# Mutations in a nanobody designed against Pseudomonas phosphomannomutase

Target, a Pseudomonas phosphomannomutase or possibly one domain of it: MNTSKLLVERIGLFPSSGNIHVEVHDSTHVIERIQVLYADNSLDSDASGAGFSMVFADWRFKLQVSDPLSVCLCVESRGDSQFMQVKTAELLANICGTEERP

Starting nanobody: EVQLVESGGRLVRTGGSLRLSCAASGFTFSDYFMGWFRQAPGKEREVVAAIISSGGPPWHADFVKGRFTISRDNAKNTVYLQMNSLKPEDTAVYYCAAFRLKRGGRYVAYDYWGQGTQVTVSS

The two are predicted to dock like this:
């Protein structure tokens, strides 16, 4: 029996964007809008402290307030680095699309 | 100063194709993030597609379902949206937007938007 293979299959590889810092005009507004935008499709969500995380079938993300003018985004996917990058682009676009003009 | 100029929007029939262009100028950074957005009358603006300049894969919204393709020509600082199998629901003003990568590796979610180009799809 290949125990190493079974462990890898169960643990899996979770490609990650790492922490992406985004300057915004109102970090609380961004957090609220992104949470609303993604709520209907998430399998699980966990709101904590300065942000939240959401889990989907093949990916997850965390969005946190760093300060009133910045947020920190981290995106992970199940085994598919290109999918992680695609979802990262999606989230960055939606963060920017929720910005109010100064 | 960043300037974005969209072009290519016009009236087309259902099932038709159209390519939008967005010429960007004023960029001094090696990496930036480009997106296409659209807004129909009385509707909120929505994200259509996005692409990171450094060769990451593009993202497209589910409602365009392989019908639209965002692409980029870095030599011309131009982003494109190829729109195929157009439907009346695609009628909107289409905007391109640029979100630059700031020194130190931070993205800046500034509102750098073009003036928009009208796409009208008739039945």
């Amino acid at each position: 029996m290949n125990t190493s293979k079974l462990l890898v299959e169960r643990i899996g590889l979770f490609p990650s964007s790492g922490n992406i810092h985004v300057e915004v005009h109102d970090s609380t507004h961004v957090i609220e809008r992104i949470q609303v935008l993604y709520a209907d499709n998430s399998l699980d969500s966990d709101a904590s402290g300065a942000g939240f995380s959401m889990v989907f079938a093949d990916w997850r993300f965390k969005l946190q307030v760093s300060d009133p003018l910045s947020v920190c985004l981290c995106v992970e996917s199940r085994g598919d680095s290109q999918f992680m990058q695609v979802k990262t682009a999606e989230l960055l676009a939606n963060i920017c699309g929720t910005e109010e003009r100064p | 100063e960043v300037q974005l100029v969209e072009s290519g929007g016009r009236l087309v029939r259902t099932g038709g194709s159209l390519r939008l262009s967005c010429a960007a100028s004023g960029f001094t950074f090696s990496d930036y993030f480009m997106g296409w957005f659209r807004q129909a009358p009385g509707k909120e603006r929505e994200v259509v597609a996005a692409i990171i300049s450094s060769g990451g894969p593009p993202w497209h919204a589910d409602f365009v379902k392989g019908r639209f393709t965002i692409s980029r020509d870095n030599a011309k600082n131009t982003v494109y949206l190829q729109m195929n199998s157009l439907k009346p629901e695609d009628t909107a003003v289409y905007y391109c937007a640029a979100f630059r990568l700031k020194r130190g590796g931070r993205y800046v979610a500034y509102d750098y938007w073009g003036q928009g180009t009208q796409v009208t799809v008739s039945s």

The site combined a helical face, running from target Gln82 to Gly97, with a strand around target His21 and Glu23. Binder Phe33 in CDR1 and Ile52, Pro57 and Trp59 in CDR2 covered the helix, assisted by framework Phe37 and Val47. CDR3 paired with the strand through backbone hydrogen bonds, and framework Glu44 formed a salt bridge with target Arg33.

Residues are numbered sequentially along each chain, not by an antibody scheme. All structures and binding outcomes described here were computed, and none was measured.

## Aspartate in place of Gly55 and of Tyr112

This variant was predicted to bind better than the starting nanobody and became the template. Neither position 55 in CDR2 nor position 112 in CDR3 touched the target steadily, before or after mutation. Binder Tyr110 gained a contact with target Glu23, but the contacts offered no direct explanation for the improvement.

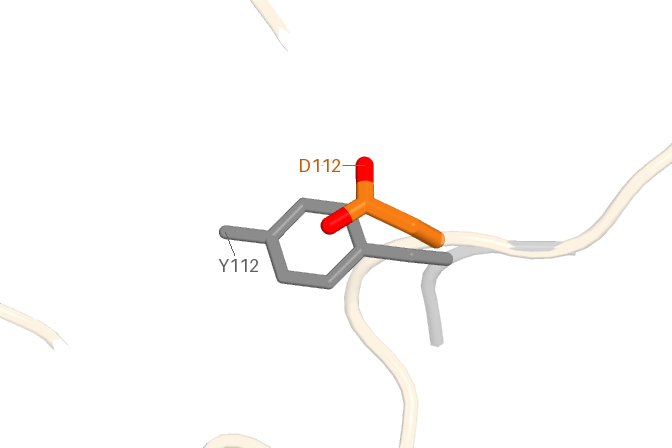
Aspartate (orange) in place of Tyr112 (gray, overlaid on the new pose), with no target residue, blue in other close-ups, near enough to draw. The close-ups each come from a single predicted structure, whose polar contacts are dashed; the text counts only contacts that most of the models share.

## Tyrosine in place of Gly56 and of Trp59, isoleucine in place of Leu101, valine in place of Tyr110

In the models this variant looked like a better binder than the template, and all four mutations were carried forward. In CDR2, Tyr56 lay against target Leu6, Leu7 and Gln85, where glycine had only grazed Gln85. Ile101 in CDR3 also reached target Leu6, which the original leucine had not. Tyr59 kept target Val86 and Glu90, exchanged Ala93 for Ala89 and lacked tryptophan's hydrogen bond to Glu90. Val110 gave up the old CDR3 tyrosine's packing against target Glu23, Val24, His25 and Glu99. Burial of nonpolar surface may have outweighed these losses, although no single mutation could be credited.

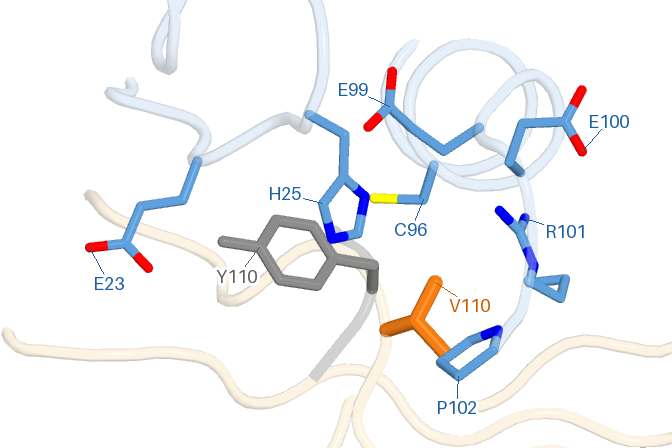
Valine in place of Tyr110, with target residues including Glu23, His25, Cys96, Glu99 and Glu100.

## Serine in place of Tyr56, lysine in place of Asp111

Predicted affinity was essentially unchanged, and the template was retained. Ser56 lost the ring's contacts with target Leu6 and Leu7 and only brushed Gln85. Lys111 in CDR3 just reached target His25, whereas aspartate had made no stable contact. The ring at position 56 therefore appeared dispensable.

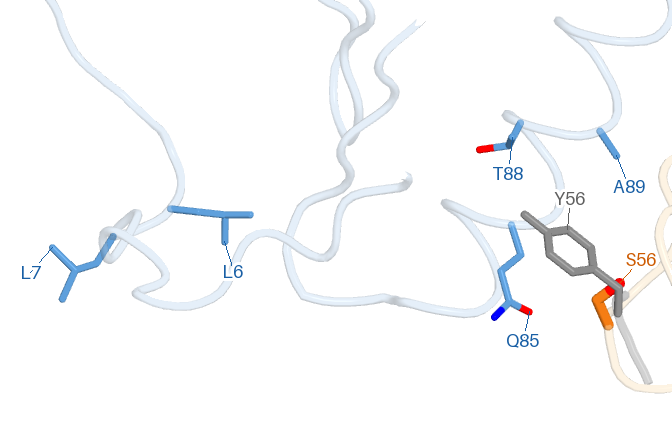
Serine in place of Tyr56, near target Leu6, Leu7 and Gln85.

## Valine in place of Tyr56, lysine in place of Phe99, serine in place of Gly104, glutamate in place of Val108

Relative to the template, this variant was expected to bind about equally, and it was not adopted. In a shifted pose, Lys99 in CDR3 kept phenylalanine's contact with target Cys96, reached Val22, hydrogen-bonded to the Glu23 backbone and formed a salt bridge with target Glu99. Val56 retained only target Gln85, and binder positions 104 and 108 remained peripheral. The new polar interactions may merely have offset lost packing and the cost of removing water from lysine.

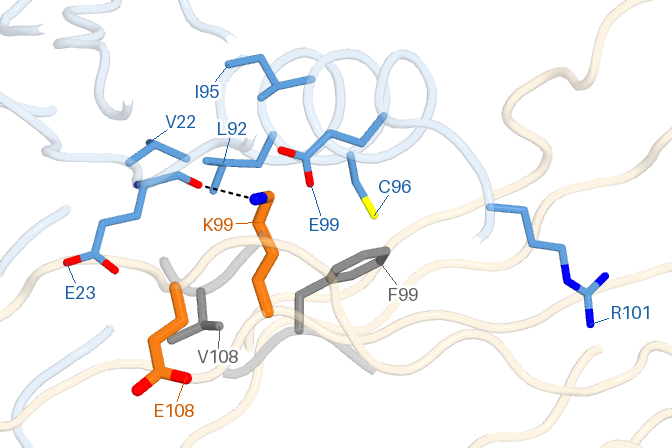
Lysine in place of Phe99 and glutamate in place of Val108, near target Val22, Glu23, Cys96 and Glu99.

## Leucine in place of Tyr59, alanine in place of Gly105

The binder bearing these mutations fell far below the template in predicted binding. Leu59 still met target Ala89 and Glu90 but lost Val86, while position 105 in CDR3 stayed at the margin. The pose moved, separating binder Val47 from target Asn94 and binder Tyr56 from target Leu6. A shorter, branched side chain may have failed to seat CDR2 on the helix as the flat ring did.

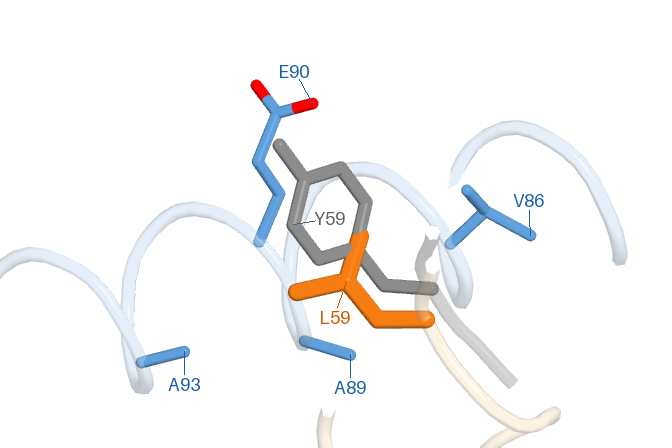
Leucine in place of Tyr59, with target Val86, Ala89, Glu90 and Ala93.

## Arginine in place of Ile52 and of Tyr56, asparagine in place of Gly104, serine in place of Arg106

When these mutations entered the template, predicted binding was greatly weakened, and no reliable pose emerged. Ile52 and Tyr56 had covered target Leu6, Leu7 and Ala89 between them, whereas the two CDR3 residues had made only glancing contacts. Placing two long, charged side chains on that nonpolar patch was a plausible cause.

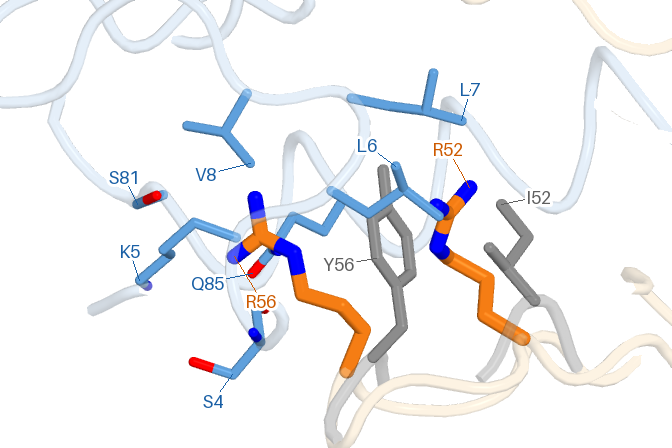
Arginine in place of Ile52 and of Tyr56, overlaid on the template's pose near target Lys5, Leu6, Leu7 and Gln85.

## Alanine in place of Ile52 and of Tyr59, arginine in place of Tyr107, lysine in place of Val108

This variant was predicted to bind far worse and was dropped. It could not be placed confidently on the target. The alanines removed side chains that had covered target Leu7, Val86, Ala89 and Glu90. That loss probably mattered more than the light contacts of CDR3 Tyr107 and Val108 with the strand, though the added charges may have contributed.

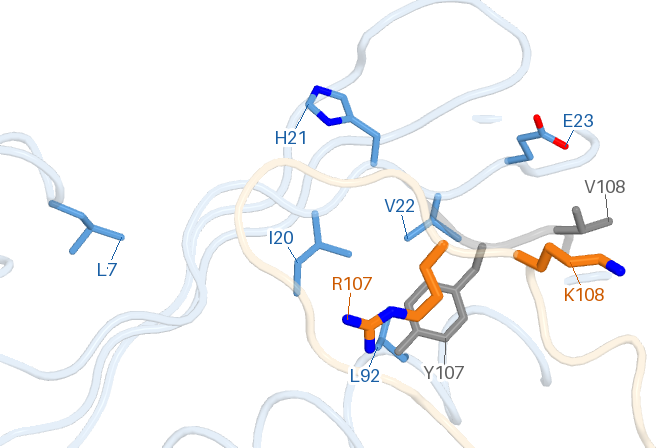
Arginine in place of Tyr107 and lysine in place of Val108, near target Ile20, His21, Val22 and Glu23.

## Serine in place of Tyr56, arginine in place of Tyr59, asparagine in place of Ala109, aspartate in place of Val110

As modelled, this variant looked like a much worse binder than the template and had no dependable pose. Ser56 had been tolerated earlier, which directed suspicion to the other mutations. Arginine may have poorly replaced the ring over target Val86 and Ala89. In CDR3, Ala109 had rested on target Glu23, and Val110 had lain near target Glu100, which could repel an aspartate.

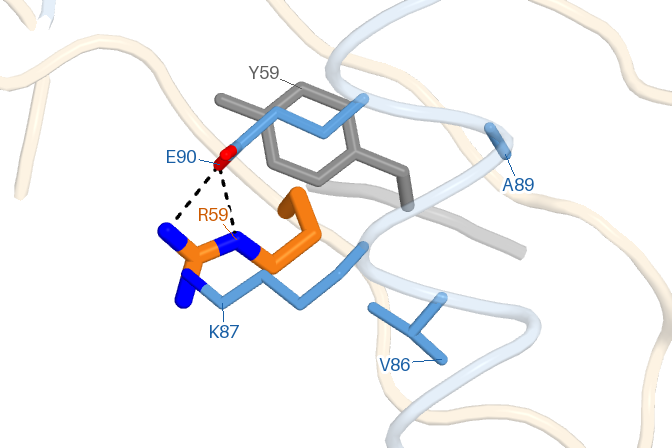
Arginine in place of Tyr59, with target Val86, Lys87, Ala89 and Glu90.

## Phenylalanine in place of Gly104, leucine in place of Gly105, asparagine in place of Arg106, methionine in place of Ala109

Computed affinity after these CDR3 mutations was about the same, so the template stood. Where arginine had skimmed the strand, Asn106 lay against target Ile20 and hydrogen-bonded to the backbones of Asn19 and His21. Met109 kept the contact with target Glu23, while Phe104 and Leu105 found little or nothing to touch. This part of the loop seemed to accept bulk without profiting from it.

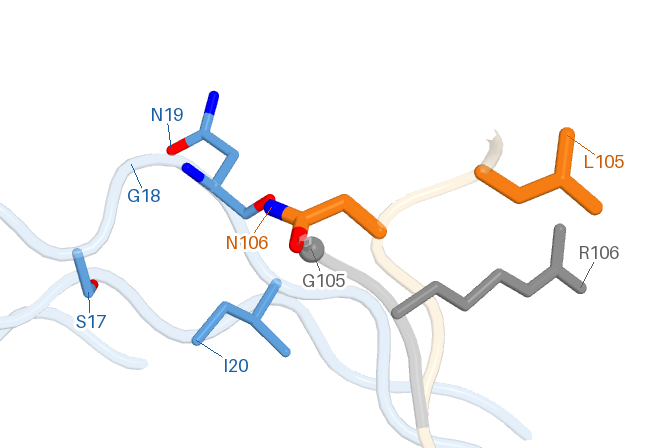
Asparagine in place of Arg106 and leucine in place of Gly105, with the template overlaid on the new pose near target Ser17 to Ile20.

## Tryptophan in place of Tyr59, isoleucine in place of Tyr107, valine in place of Ala109, threonine in place of Val110

Relative to the template, this variant was predicted to bind worse. Ile107 and Val109 formed backbone hydrogen bonds with the strand and added packing that included target Val22, Val24, Leu92 and Cys96. Trp59 kept tyrosine's partners and hydrogen-bonded to target Glu90. However, the pose shifted and binder Tyr56 left target Leu6, suggesting that local gains came at the expense of overall fit.

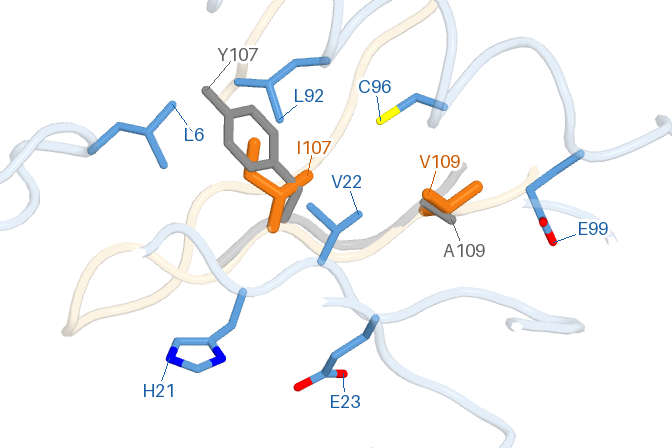
Isoleucine in place of Tyr107 and valine in place of Ala109, near target His21, Val22, Glu23, Leu92 and Cys96.

## Tryptophan in place of Tyr59, serine in place of Val110

The binder bearing this pair underperformed the template in the predictions. Trp59 again hydrogen-bonded to target Glu90, and Ser110 lost valine's faint contacts with target Cys96 and Glu100. Neighbouring CDR3 residues gained interactions, but binder Val47 and Tyr56 lost target Asn94 and Leu6, respectively. The same losses had accompanied Leu59, hinting that position 59 influenced how the surrounding surface settled.

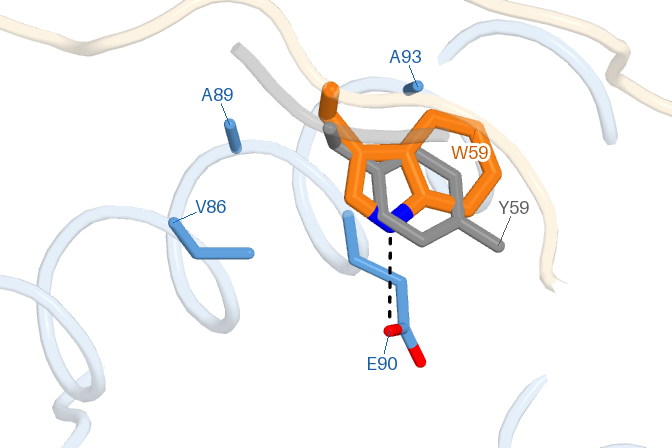
Tryptophan in place of Tyr59, with target Val86, Ala89, Glu90 and Ala93.

## Tryptophan in place of Tyr59, lysine in place of Asp111

With these mutations introduced, modelled binding was sharply weakened. Trp59 bonded to target Glu90 but lost Ala89, the pose moved, and binder Tyr56 again left target Leu6. Lys111 made no stable contact and had been tolerated alongside Ser56, so the larger ring was the likelier cause.

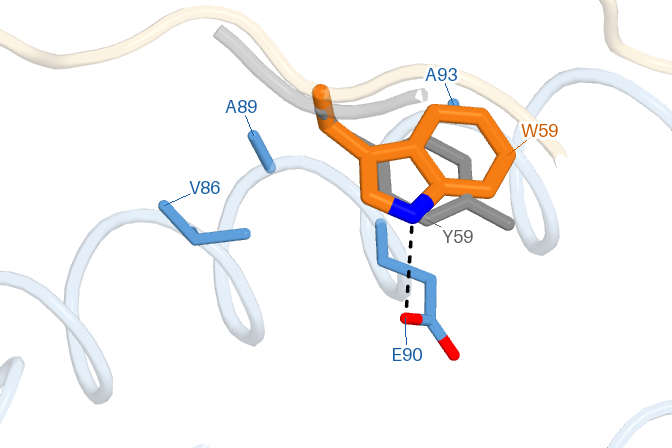
Tryptophan in place of Tyr59 in the Lys111 variant, beside target Val86, Ala89, Glu90 and Ala93.

## Histidine in place of Phe33, glutamate in place of Gly104, tyrosine in place of Arg106, serine in place of Val108

This variant was computed to bind worse and was discarded. His33 lost phenylalanine's packing against target Leu92 and Ala93, and in the altered pose binder Tyr56 and Tyr59 lost target Leu6 and Val86. Tyr106 settled on target His21 and Ser108 hydrogen-bonded to target Glu23, while Glu104 found no lasting partner. The more polar ring in CDR1 probably suited the hydrophobic helix face less well.

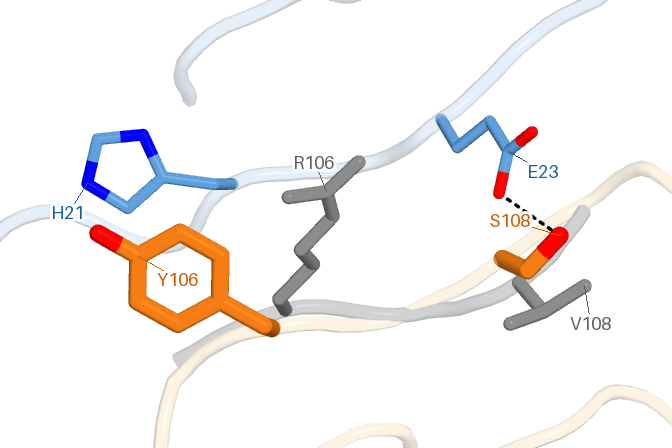
Tyrosine in place of Arg106 and serine in place of Val108, with target His21 and Glu23.

## Tryptophan in place of Pro58, threonine in place of Gly105, tyrosine in place of Arg106 and of Val110

The predictions made this variant look like a poorer binder than the template. Thr105 and Tyr106 engaged the strand more closely than their predecessors, and Tyr110 reached target His25 and Glu99. In CDR2, however, Trp58 lost proline's slight contact with target Val86, Tyr59 also lost Val86, and Tyr56 lost target Leu6. Gains along the strand apparently did not compensate for disturbing CDR2.

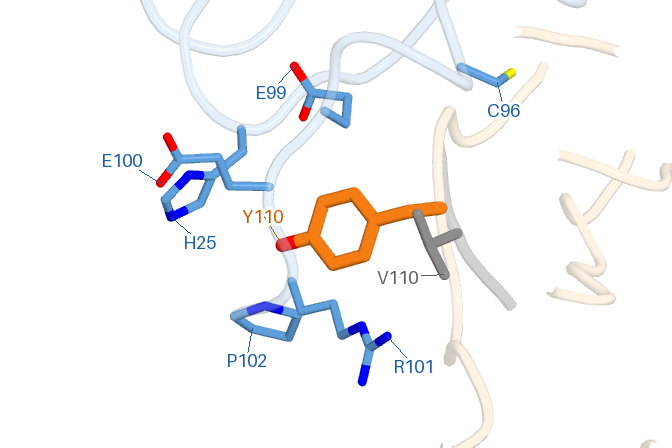
Tyrosine in place of Val110, near target His25, Cys96, Glu99 and Glu100.

## Histidine in place of Asp55, phenylalanine in place of Pro57 and of Gly105, methionine in place of Ala109

Predicted affinity was reduced. Pro57 had fitted against target Gln82, Gln85 and Val86, whereas Phe57 packed only against Gln82 and made a backbone hydrogen bond to Gln85. His55 and Phe105 scarcely met the target. The pose shifted, Met109 moved from target Glu23 to Cys96 and Glu99, and binder Tyr56 lost target Leu6. Proline's compact, rigid ring may have helped shape CDR2 to the helix.

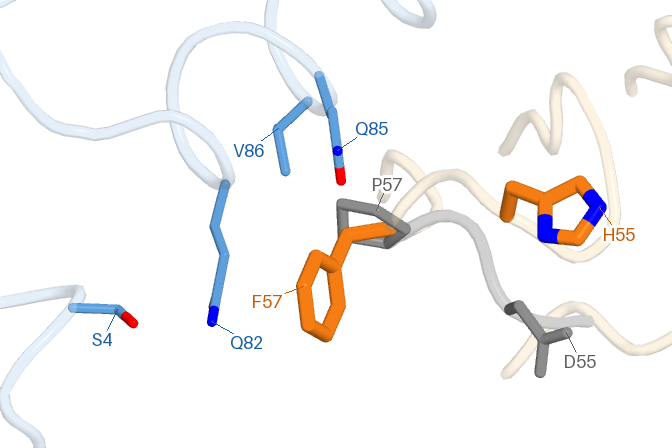
Phenylalanine in place of Pro57 and histidine in place of Asp55, with target Ser4, Gln82, Gln85 and Val86.

## Serine in place of Tyr56 and of Val110, threonine in place of Arg106, glycine in place of Tyr107

This variant was expected to bind much like the template, which was kept. Ser56 again gave up target Leu6 and Leu7, Thr106 made a backbone hydrogen bond with target His21, and binder positions 107 and 110 had only slight contacts to lose. Because removing Tyr56 was repeatedly tolerated, its separation from target Leu6 in poorer variants was probably a symptom of altered seating.

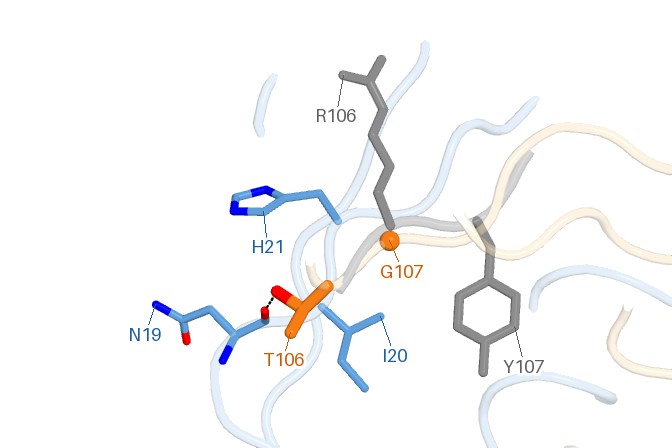
Threonine in place of Arg106 and glycine in place of Tyr107, with the template overlaid on the new pose near target Asn19, Ile20 and His21.

## Threonine in place of Ile52, serine in place of Asp55, glycine in place of Pro57, tryptophan in place of Tyr59

The binder bearing these CDR2 mutations was predicted to underperform the template by a wide margin, and its pose was unresolved. Ile52, Pro57 and Tyr59 had together covered the target helix from Gln82 to Glu90. Added polarity, greater flexibility and a larger ring could each have spoiled that fit.

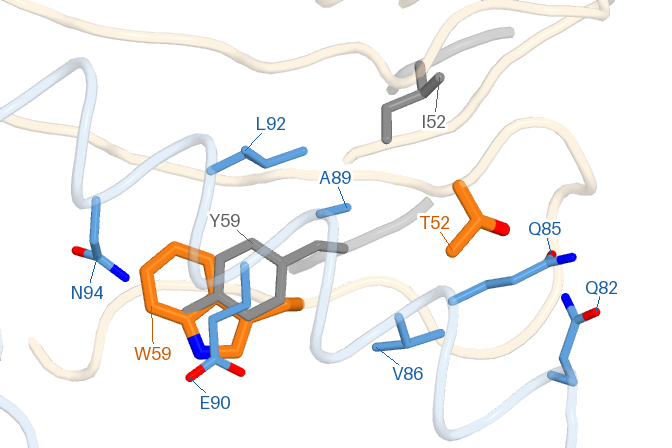
Tryptophan in place of Tyr59 and threonine in place of Ile52, near target Gln85, Val86, Ala89 and Glu90.

## The final design and the target's preferences

The best design was the second variant, carrying Asp55, Tyr56, Tyr59, Ile101, Val110 and Asp112. It was predicted to bind far better than the starting nanobody, with moderate confidence in the modelled interface.

Final nanobody: EVQLVESGGRLVRTGGSLRLSCAASGFTFSDYFMGWFRQAPGKEREVVAAIISSDYPPYHADFVKGRFTISRDNAKNTVYLQMNSLKPEDTAVYYCAAFRIKRGGRYVAVDDWGQGTQVTVSS

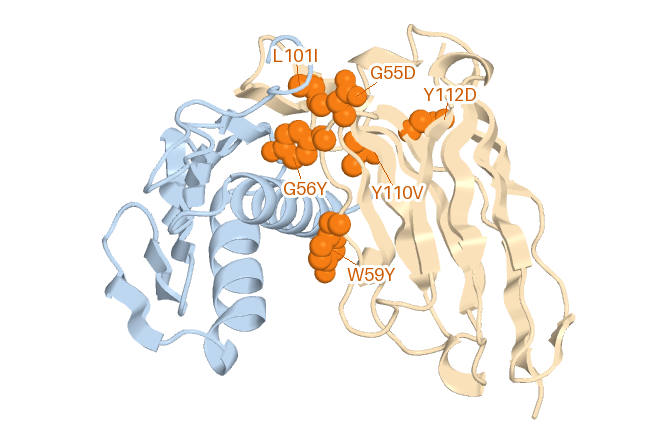
The final complex, with the target pale blue, the binder pale orange and side chains that differ from the start as orange spheres.

The predictions favored a close, largely nonpolar fit to the target helix: Phe33 over target Leu92 and Ala93, aliphatic Ile52 against target Leu7 and Ala89, and compact Pro57 against target Gln82, Gln85 and Val86. The most consistent preference was for Tyr59 across target Val86, Ala89 and Glu90. Every variant that replaced it fared worse, even with a hydrogen-bonding tryptophan, although none changed it alone. Framework contacts, including the salt bridge from binder Glu44 to target Arg33, were not tested by mutation.

Binder position 56 accepted smaller residues, position 99 accepted lysine, and much of CDR3 from 104 to 110 tolerated change, but extra strand contacts brought no evident predicted gain. The models thus favored preserving the helix-facing residues and avoiding charged, polar or truncated side chains at position 52, a polar ring at 33, and replacement of Pro57, Pro58 or Tyr59.